Mutating a minibinder against an Exiguobacterium Hit-family phosphohydrolase

The target is a promiscuous Hit-family phosphohydrolase, an adenosine phosphoramidase from Exiguobacterium.

Target sequence: MQKDNCIFCKIAKHEVPSHKVFENDEVLAFLDLSQVTKGHTLVIPKQHADHVYDLSVEDAQSVFAVVPEISRALQKETQAAGINILSNTGKVAGQSVSHFHIHLIPRHDKHDGFGAKWEVHNEDYTAEELAILANSISTHL

Starting binder, 85 residues: SIRSRLRRLLREAMERVLEEGPDLSPTEAIWYFIYYLMQNGMDFFELSEEDQDYVIELVREAVEAIQEHDSREDALEALRELLSQ

The site on the target combines a hydrophobic surface (I7, F8, I11, V16, P17, F30, L33, L42) with a polar pocket (N88, H101, H103) bordered by the stretch from K91 to V97. The binder starts with its second helix across this site, placing W31 on the hydrophobic surface and E28 in the pocket. Every structure and binding effect described here is computed, not measured.

Mutations are always in the binder. Each mutant is made from, and compared with, the best design so far, called the incumbent.

1. Does P22A+E28V compromise binding relative to the incumbent? Yes, predicted binding is far worse. Binder P22, in a loop, rests against target K91 and V92, while E28 hydrogen-bonds to target H101, H103 and the backbone of S96 and V97. The mutant has no reliable bound pose. Valine's side chain cannot form those bonds, a plausible cause, though the mutations are not separated here.

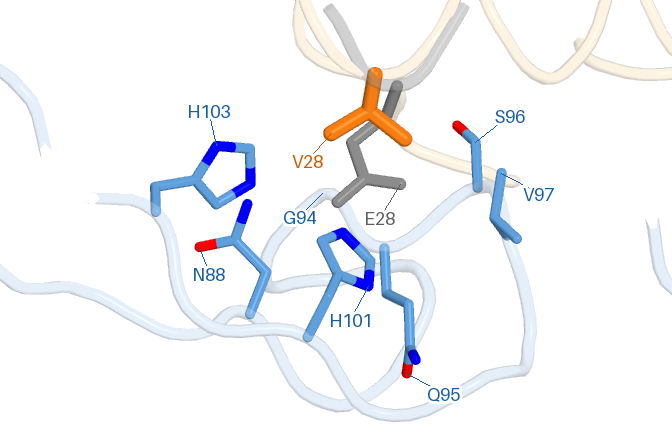
E28V laid onto the earlier design's pose near target S96, H101 and H103, with the old side chain gray, the new one orange and target residues blue. These views use one predicted model apiece and draw its polar contacts as dashes; the discussion ignores those that don't recur across predictions.

2. How would you characterise the impact of E28G on the bound state? The modelled complex is destabilised. Glycine removes the carboxylate that bonds to the target's histidines and backbone, along with the packing against target Q95 and S96, and the binder cannot be placed with confidence. This lone mutation suggests that E28 is an anchor.

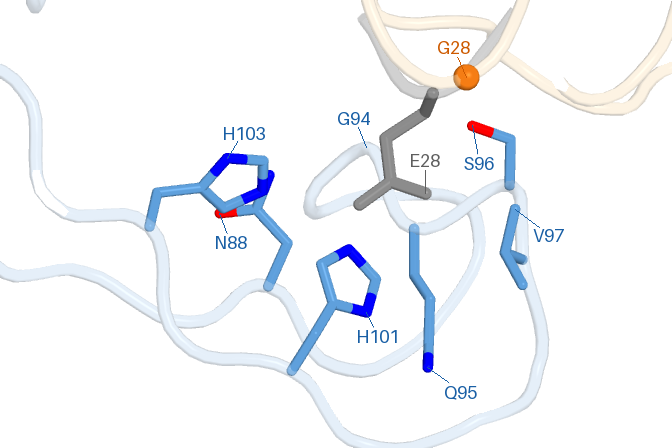
E28G near target Q95, S96, H101 and H103.

3. What does D23Q do to recognition of the target? Predicted recognition looks essentially the same, and the incumbent stays. The loop aspartate only grazes target K91, V92 and G94, and glutamine grazes K91 and G94, so the negative charge seems dispensable despite the nearby lysine.

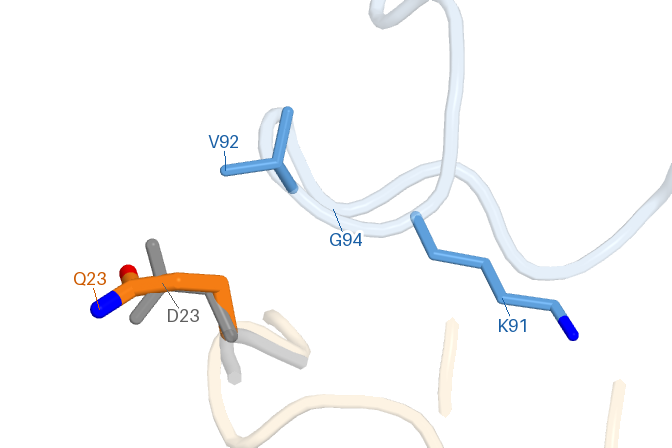
D23Q near target K91, V92 and G94.

4. Does L24A+E28Q+Y32F+I56V gain or lose affinity? It loses a great deal of predicted affinity, and no dependable pose emerges. Beforehand, binder L24 lies against target S96, while Y32 brushes target S96 and V97 and I56 brushes target L33. Glutamine keeps the size of E28 but swaps its charged carboxylate for an amide, which may suit the pocket's hydrogen-bond donors less well. The other mutations could also contribute.

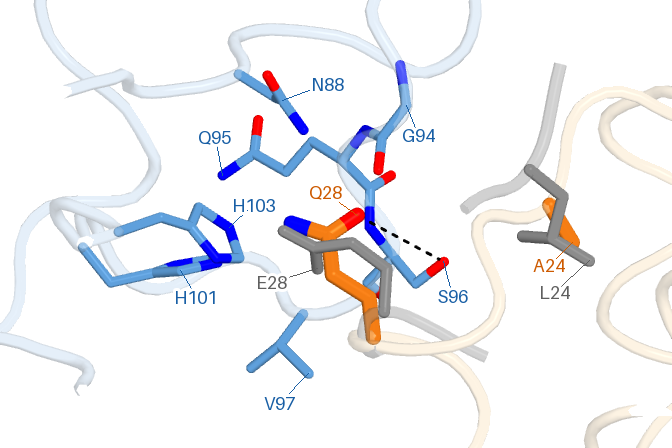
E28Q and L24A near target S96, V97, H101 and H103.

5. Should Y32A be avoided? No, it boosts predicted binding and becomes the incumbent. Tyrosine and alanine at this helix 2 position both just skim target S96 and V97, and the changes appear elsewhere. Binder E28 gains a hydrogen bond to target N88, and I34 now meets target I7. Binder T27 gains packing with target S34 while losing its bond to target D32 and contact with H103. Removing the bulky ring may let the helix settle better.

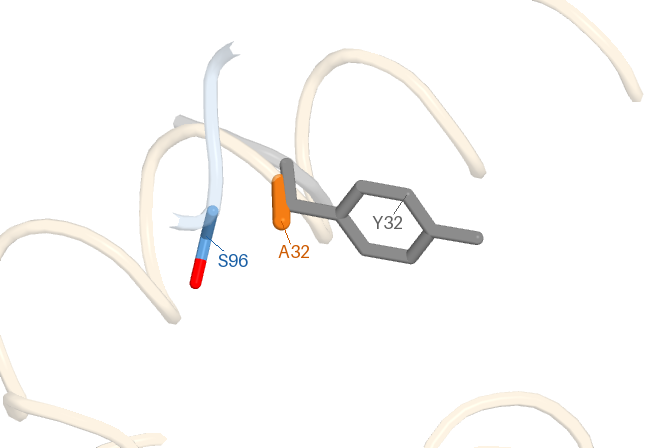
Y32A beside target S96.

6. Is I56F a poorer binder than the incumbent? Yes, it is predicted to be poorer. Binder I56, in helix 3, now sits against target L33, as does phenylalanine. However, binder T27 and I30 lose their packing with target S34, and I34 loses target I7, although S25 gains target G94. The larger ring may nudge helix 2 out of place.

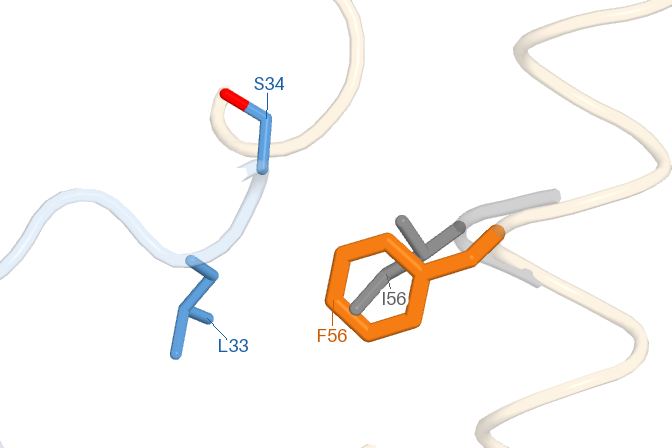
I56F near target L33 and S34.

7. Does T27Y+E28S+W31M+F44I compromise binding? Yes, severely in the prediction, with no trustworthy pose. In the incumbent, T27 contacts target S34, V36 and H40, and F44 contacts target L33. Binder W31 nestles among target I7, F8, I11, F30, L33 and L42 and hydrogen-bonds to target D32. Methionine lacks the indole's broad face and NH donor, and serine is probably too short to reach the partners of E28, but no single mutation can be blamed.

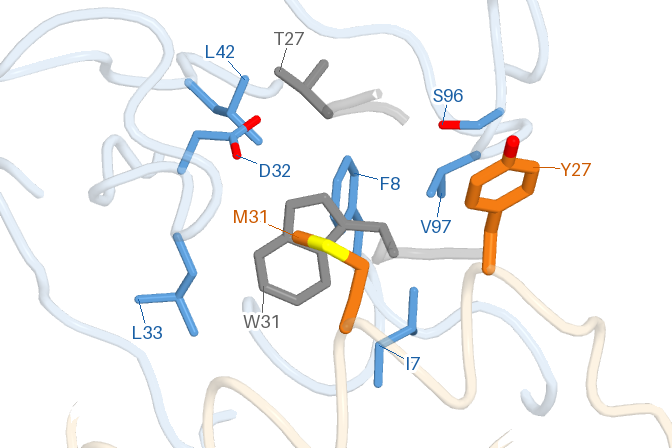
W31M and T27Y near target I7, F8, D32, L33 and L42.

8. How does D23P+E28Q+F45Y+I56L affect the bound state? The modelled complex is greatly destabilised, and its geometry is uncertain. In the incumbent, D23 hardly reaches the target, F45 covers target V16 and P17, and I56 meets target L33. Losing the E28 carboxylate is again a likely cause, although proline's backbone restriction or the altered hydrophobic side chains may add to it.

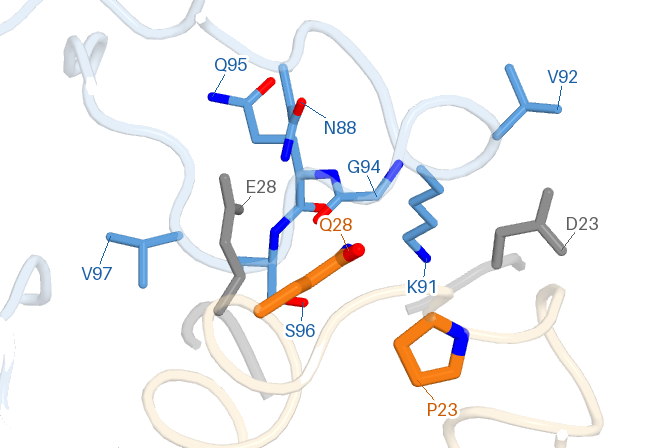
E28Q and D23P laid onto the earlier design's pose near target N88, K91, V92 and S96.

9. What is the effect of F44G on recognition? Predicted recognition suffers badly, leaving no convincing pose. Binder F44, in the loop after helix 2, presses against target L33. Glycine removes that hydrophobic ring and may also loosen the loop, which carries F45.

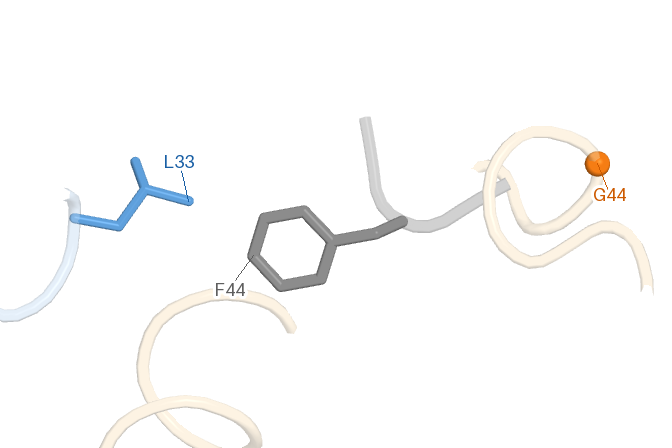
F44G laid onto the earlier design's pose beside target L33.

10. Does F44W gain or lose affinity? It loses predicted affinity. Tryptophan keeps the contact with target L33, but binder I34 no longer packs against target I7. With both glycine and tryptophan faring worse, phenylalanine appears to be a good size for this spot.

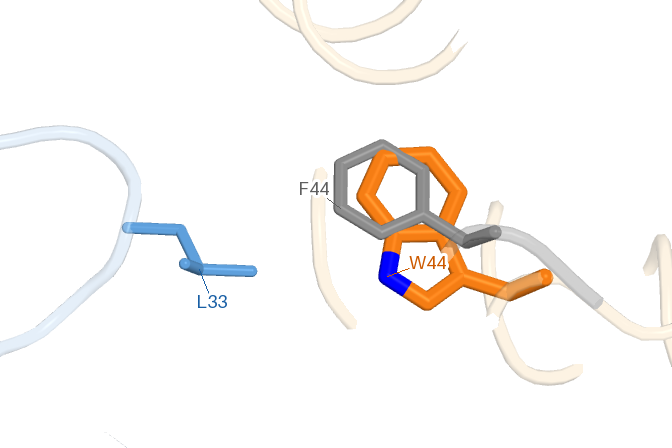
F44W beside target L33.

11. Should I56W be avoided? Yes, predicted binding drops sharply. Isoleucine fits against target L33, whereas the tryptophan mutant cannot be positioned reliably. Phenylalanine hurts here and the larger tryptophan hurts more, which suggests limited room.

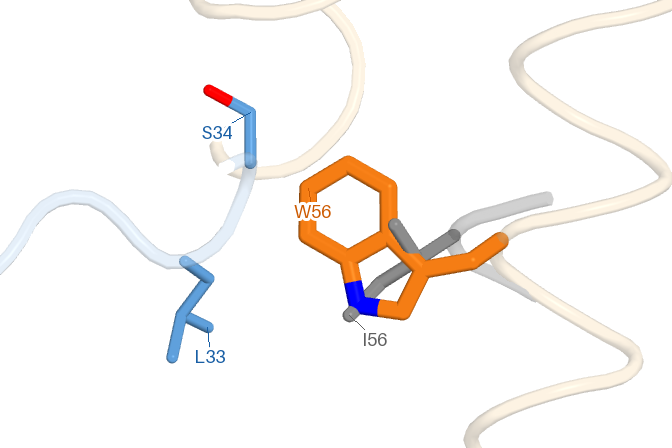
I56W near target L33 and S34.

12. Is D23W a poorer binder than the incumbent? No, it is predicted to be equivalent, and it is not kept. Tryptophan lies against target K91 and V92, which aspartate only brushes, but binder P22 loses its packing with target K91. The gain and loss may cancel.

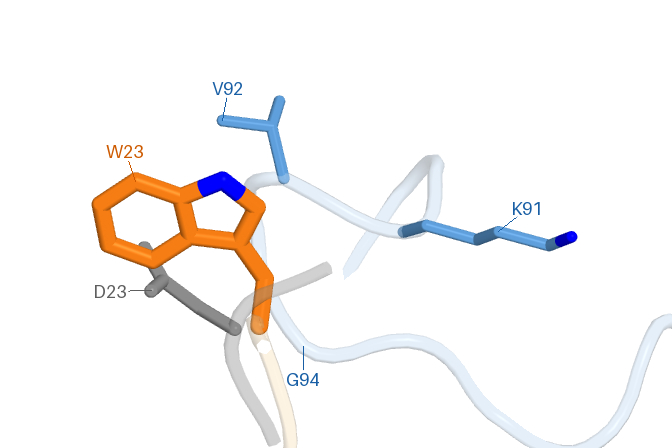
D23W near target K91, V92 and G94.

13. Does I34M compromise binding? Yes, predicted binding weakens. Binder I34, in helix 2, leans on target I7, and with methionine no pose is well supported. Both are hydrophobic, so the longer, more flexible side chain may fit less well than a compact, branched one.

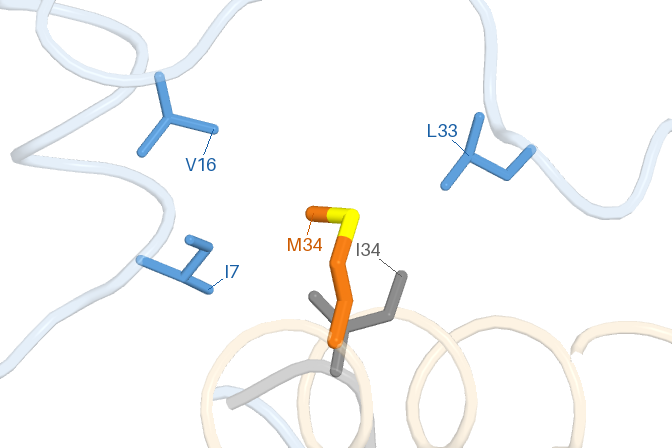
I34M near target I7, V16 and L33.

14. How would you characterise the impact of I30V on the bound state? Its computed stability is about the same, so I30 stays. The shorter valine in helix 2 barely reaches target S34, where isoleucine packs, and binder I34 loses its packing with target I7. Neither contact seems decisive.

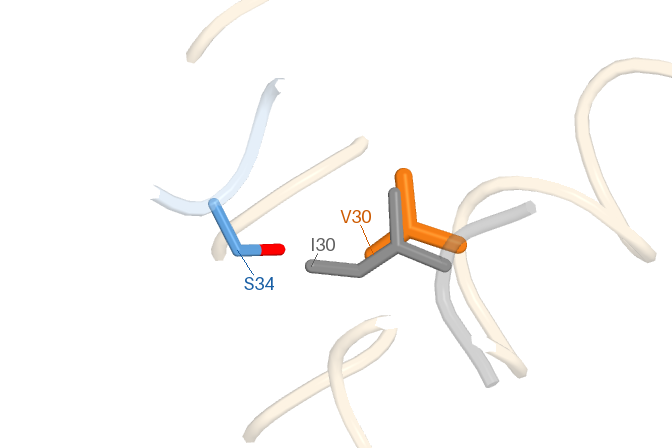
I30V beside target S34.

15. How does D23Q+S25I affect recognition? Predicted recognition improves, and both loop mutations are carried forward. The old residues hardly touch the target. Now Q23 forms a backbone-to-backbone hydrogen bond with target K91, and I25 rests on target G94, whose lack of a side chain leaves room for it. Binder E28 also gains packing with target H101, and A32 with target S96. Since D23Q alone is neutral in the starting design, S25I or the pairing probably accounts for the gain.

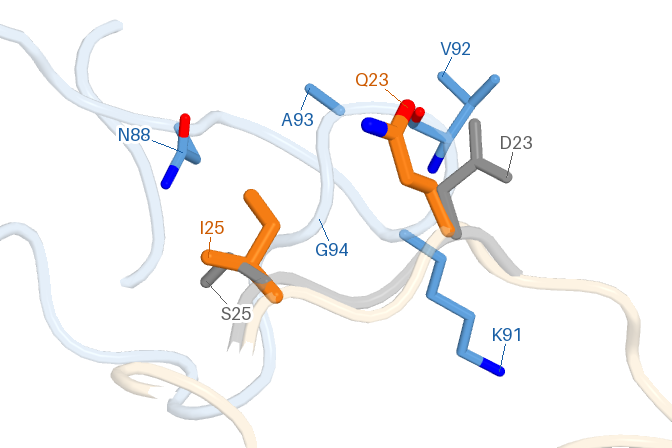
D23Q and S25I near target N88, K91, V92 and G94.

16. Does P22A+A29M+I34T+Y35F gain or lose affinity? It gains predicted affinity and becomes the incumbent. Binder A22 keeps proline's contact with target K91, and M29, like alanine, only skims target S96. Binder T34 merely brushes target I7 and L33, giving up isoleucine's packing with I7. Without the hydroxyl, F35 loses the hydrogen bond to the backbone of target N5, but keeps packing with target N5 and I7 and adds K10. Binder I30 also gains target L33. The credit cannot be assigned to any one mutation.

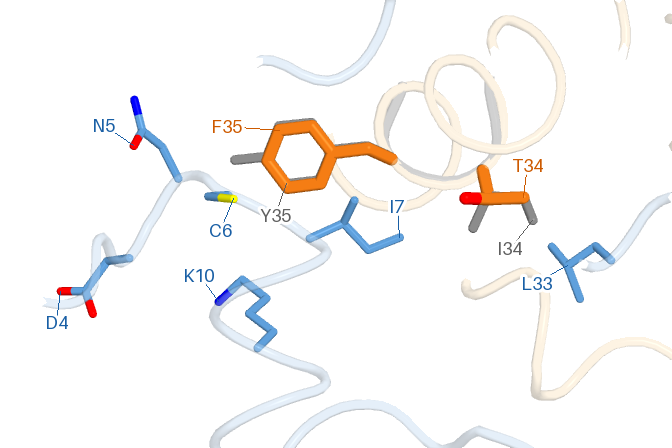
Y35F and I34T near target N5, I7, K10 and L33.

17. Should R72V be avoided? Not necessarily: it is predicted to be neutral, though it is not kept. Neither arginine nor valine at this helix 4 position makes lasting contact with the target.

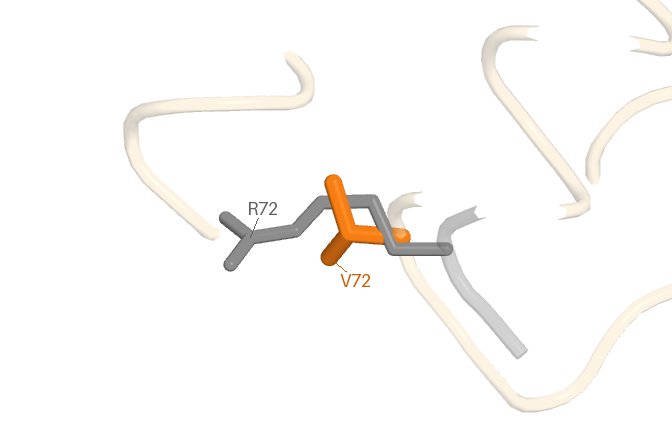
R72V, with no target residue close enough to be drawn.

18. Is E68R a poorer binder than the incumbent? No, its computed binding is equivalent, and the incumbent stands. This helix 3 position has no persistent target contact before or after, which probably explains why reversing its charge matters little.

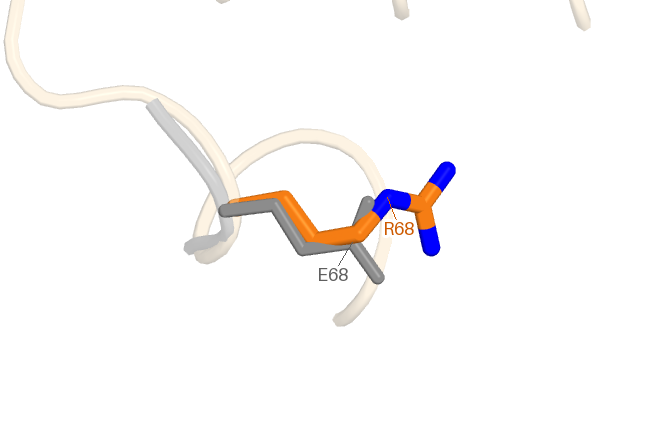
E68R, with no target residue near enough to be shown.

19. Does F35G compromise binding? No, it is a predicted improvement and is kept. Phenylalanine in helix 2 lies against target N5, I7 and K10, whereas glycine only grazes I7. Binder F45 also loses contact with target L33. These losses do not explain the gain, and glycine is usually unfavorable in a helix.

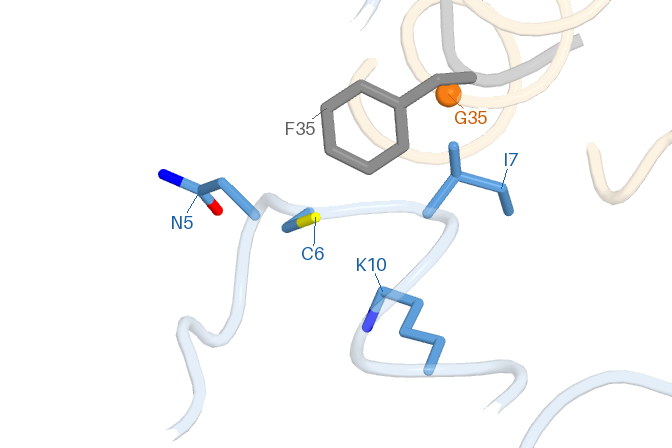
F35G near target N5, C6, I7 and K10.

The best design overall is mutant 19, which carries P22A+D23Q+S25I+A29M+Y32A+I34T+Y35G relative to the start and is predicted to bind far better.

Final sequence: SIRSRLRRLLREAMERVLEEGAQLIPTEMIWAFTGYLMQNGMDFFELSEEDQDYVIELVREAVEAIQEHDSREDALEALRELLSQ

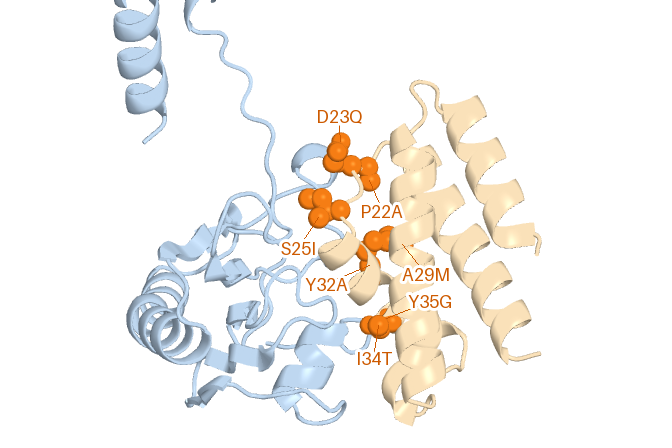
The whole final complex, with the target pale blue, the binder pale orange and side chains that differ from the start as orange spheres.

The predictions favor a binder with glutamate at position 28, hydrogen-bonding to target N88, H101, H103 and the S96 backbone; every mutant that replaces it fares worse. Binder W31 spans the hydrophobic surface and bonds to target D32, while T27 bonds to target D32 and S34, though neither is tested alone. Against target L33, the favored side chains are phenylalanine at binder position 44 and a compact isoleucine at 56. Nearby, binder M38 and F45 cover target V16.

The predictions also favor small side chains at binder positions 32 and 35, and Q23 with I25 against the target's K91 to G94 stretch. They argue against losing the carboxylate at 28, aromatic rings at 56, glycine or tryptophan at 44, and methionine at 34.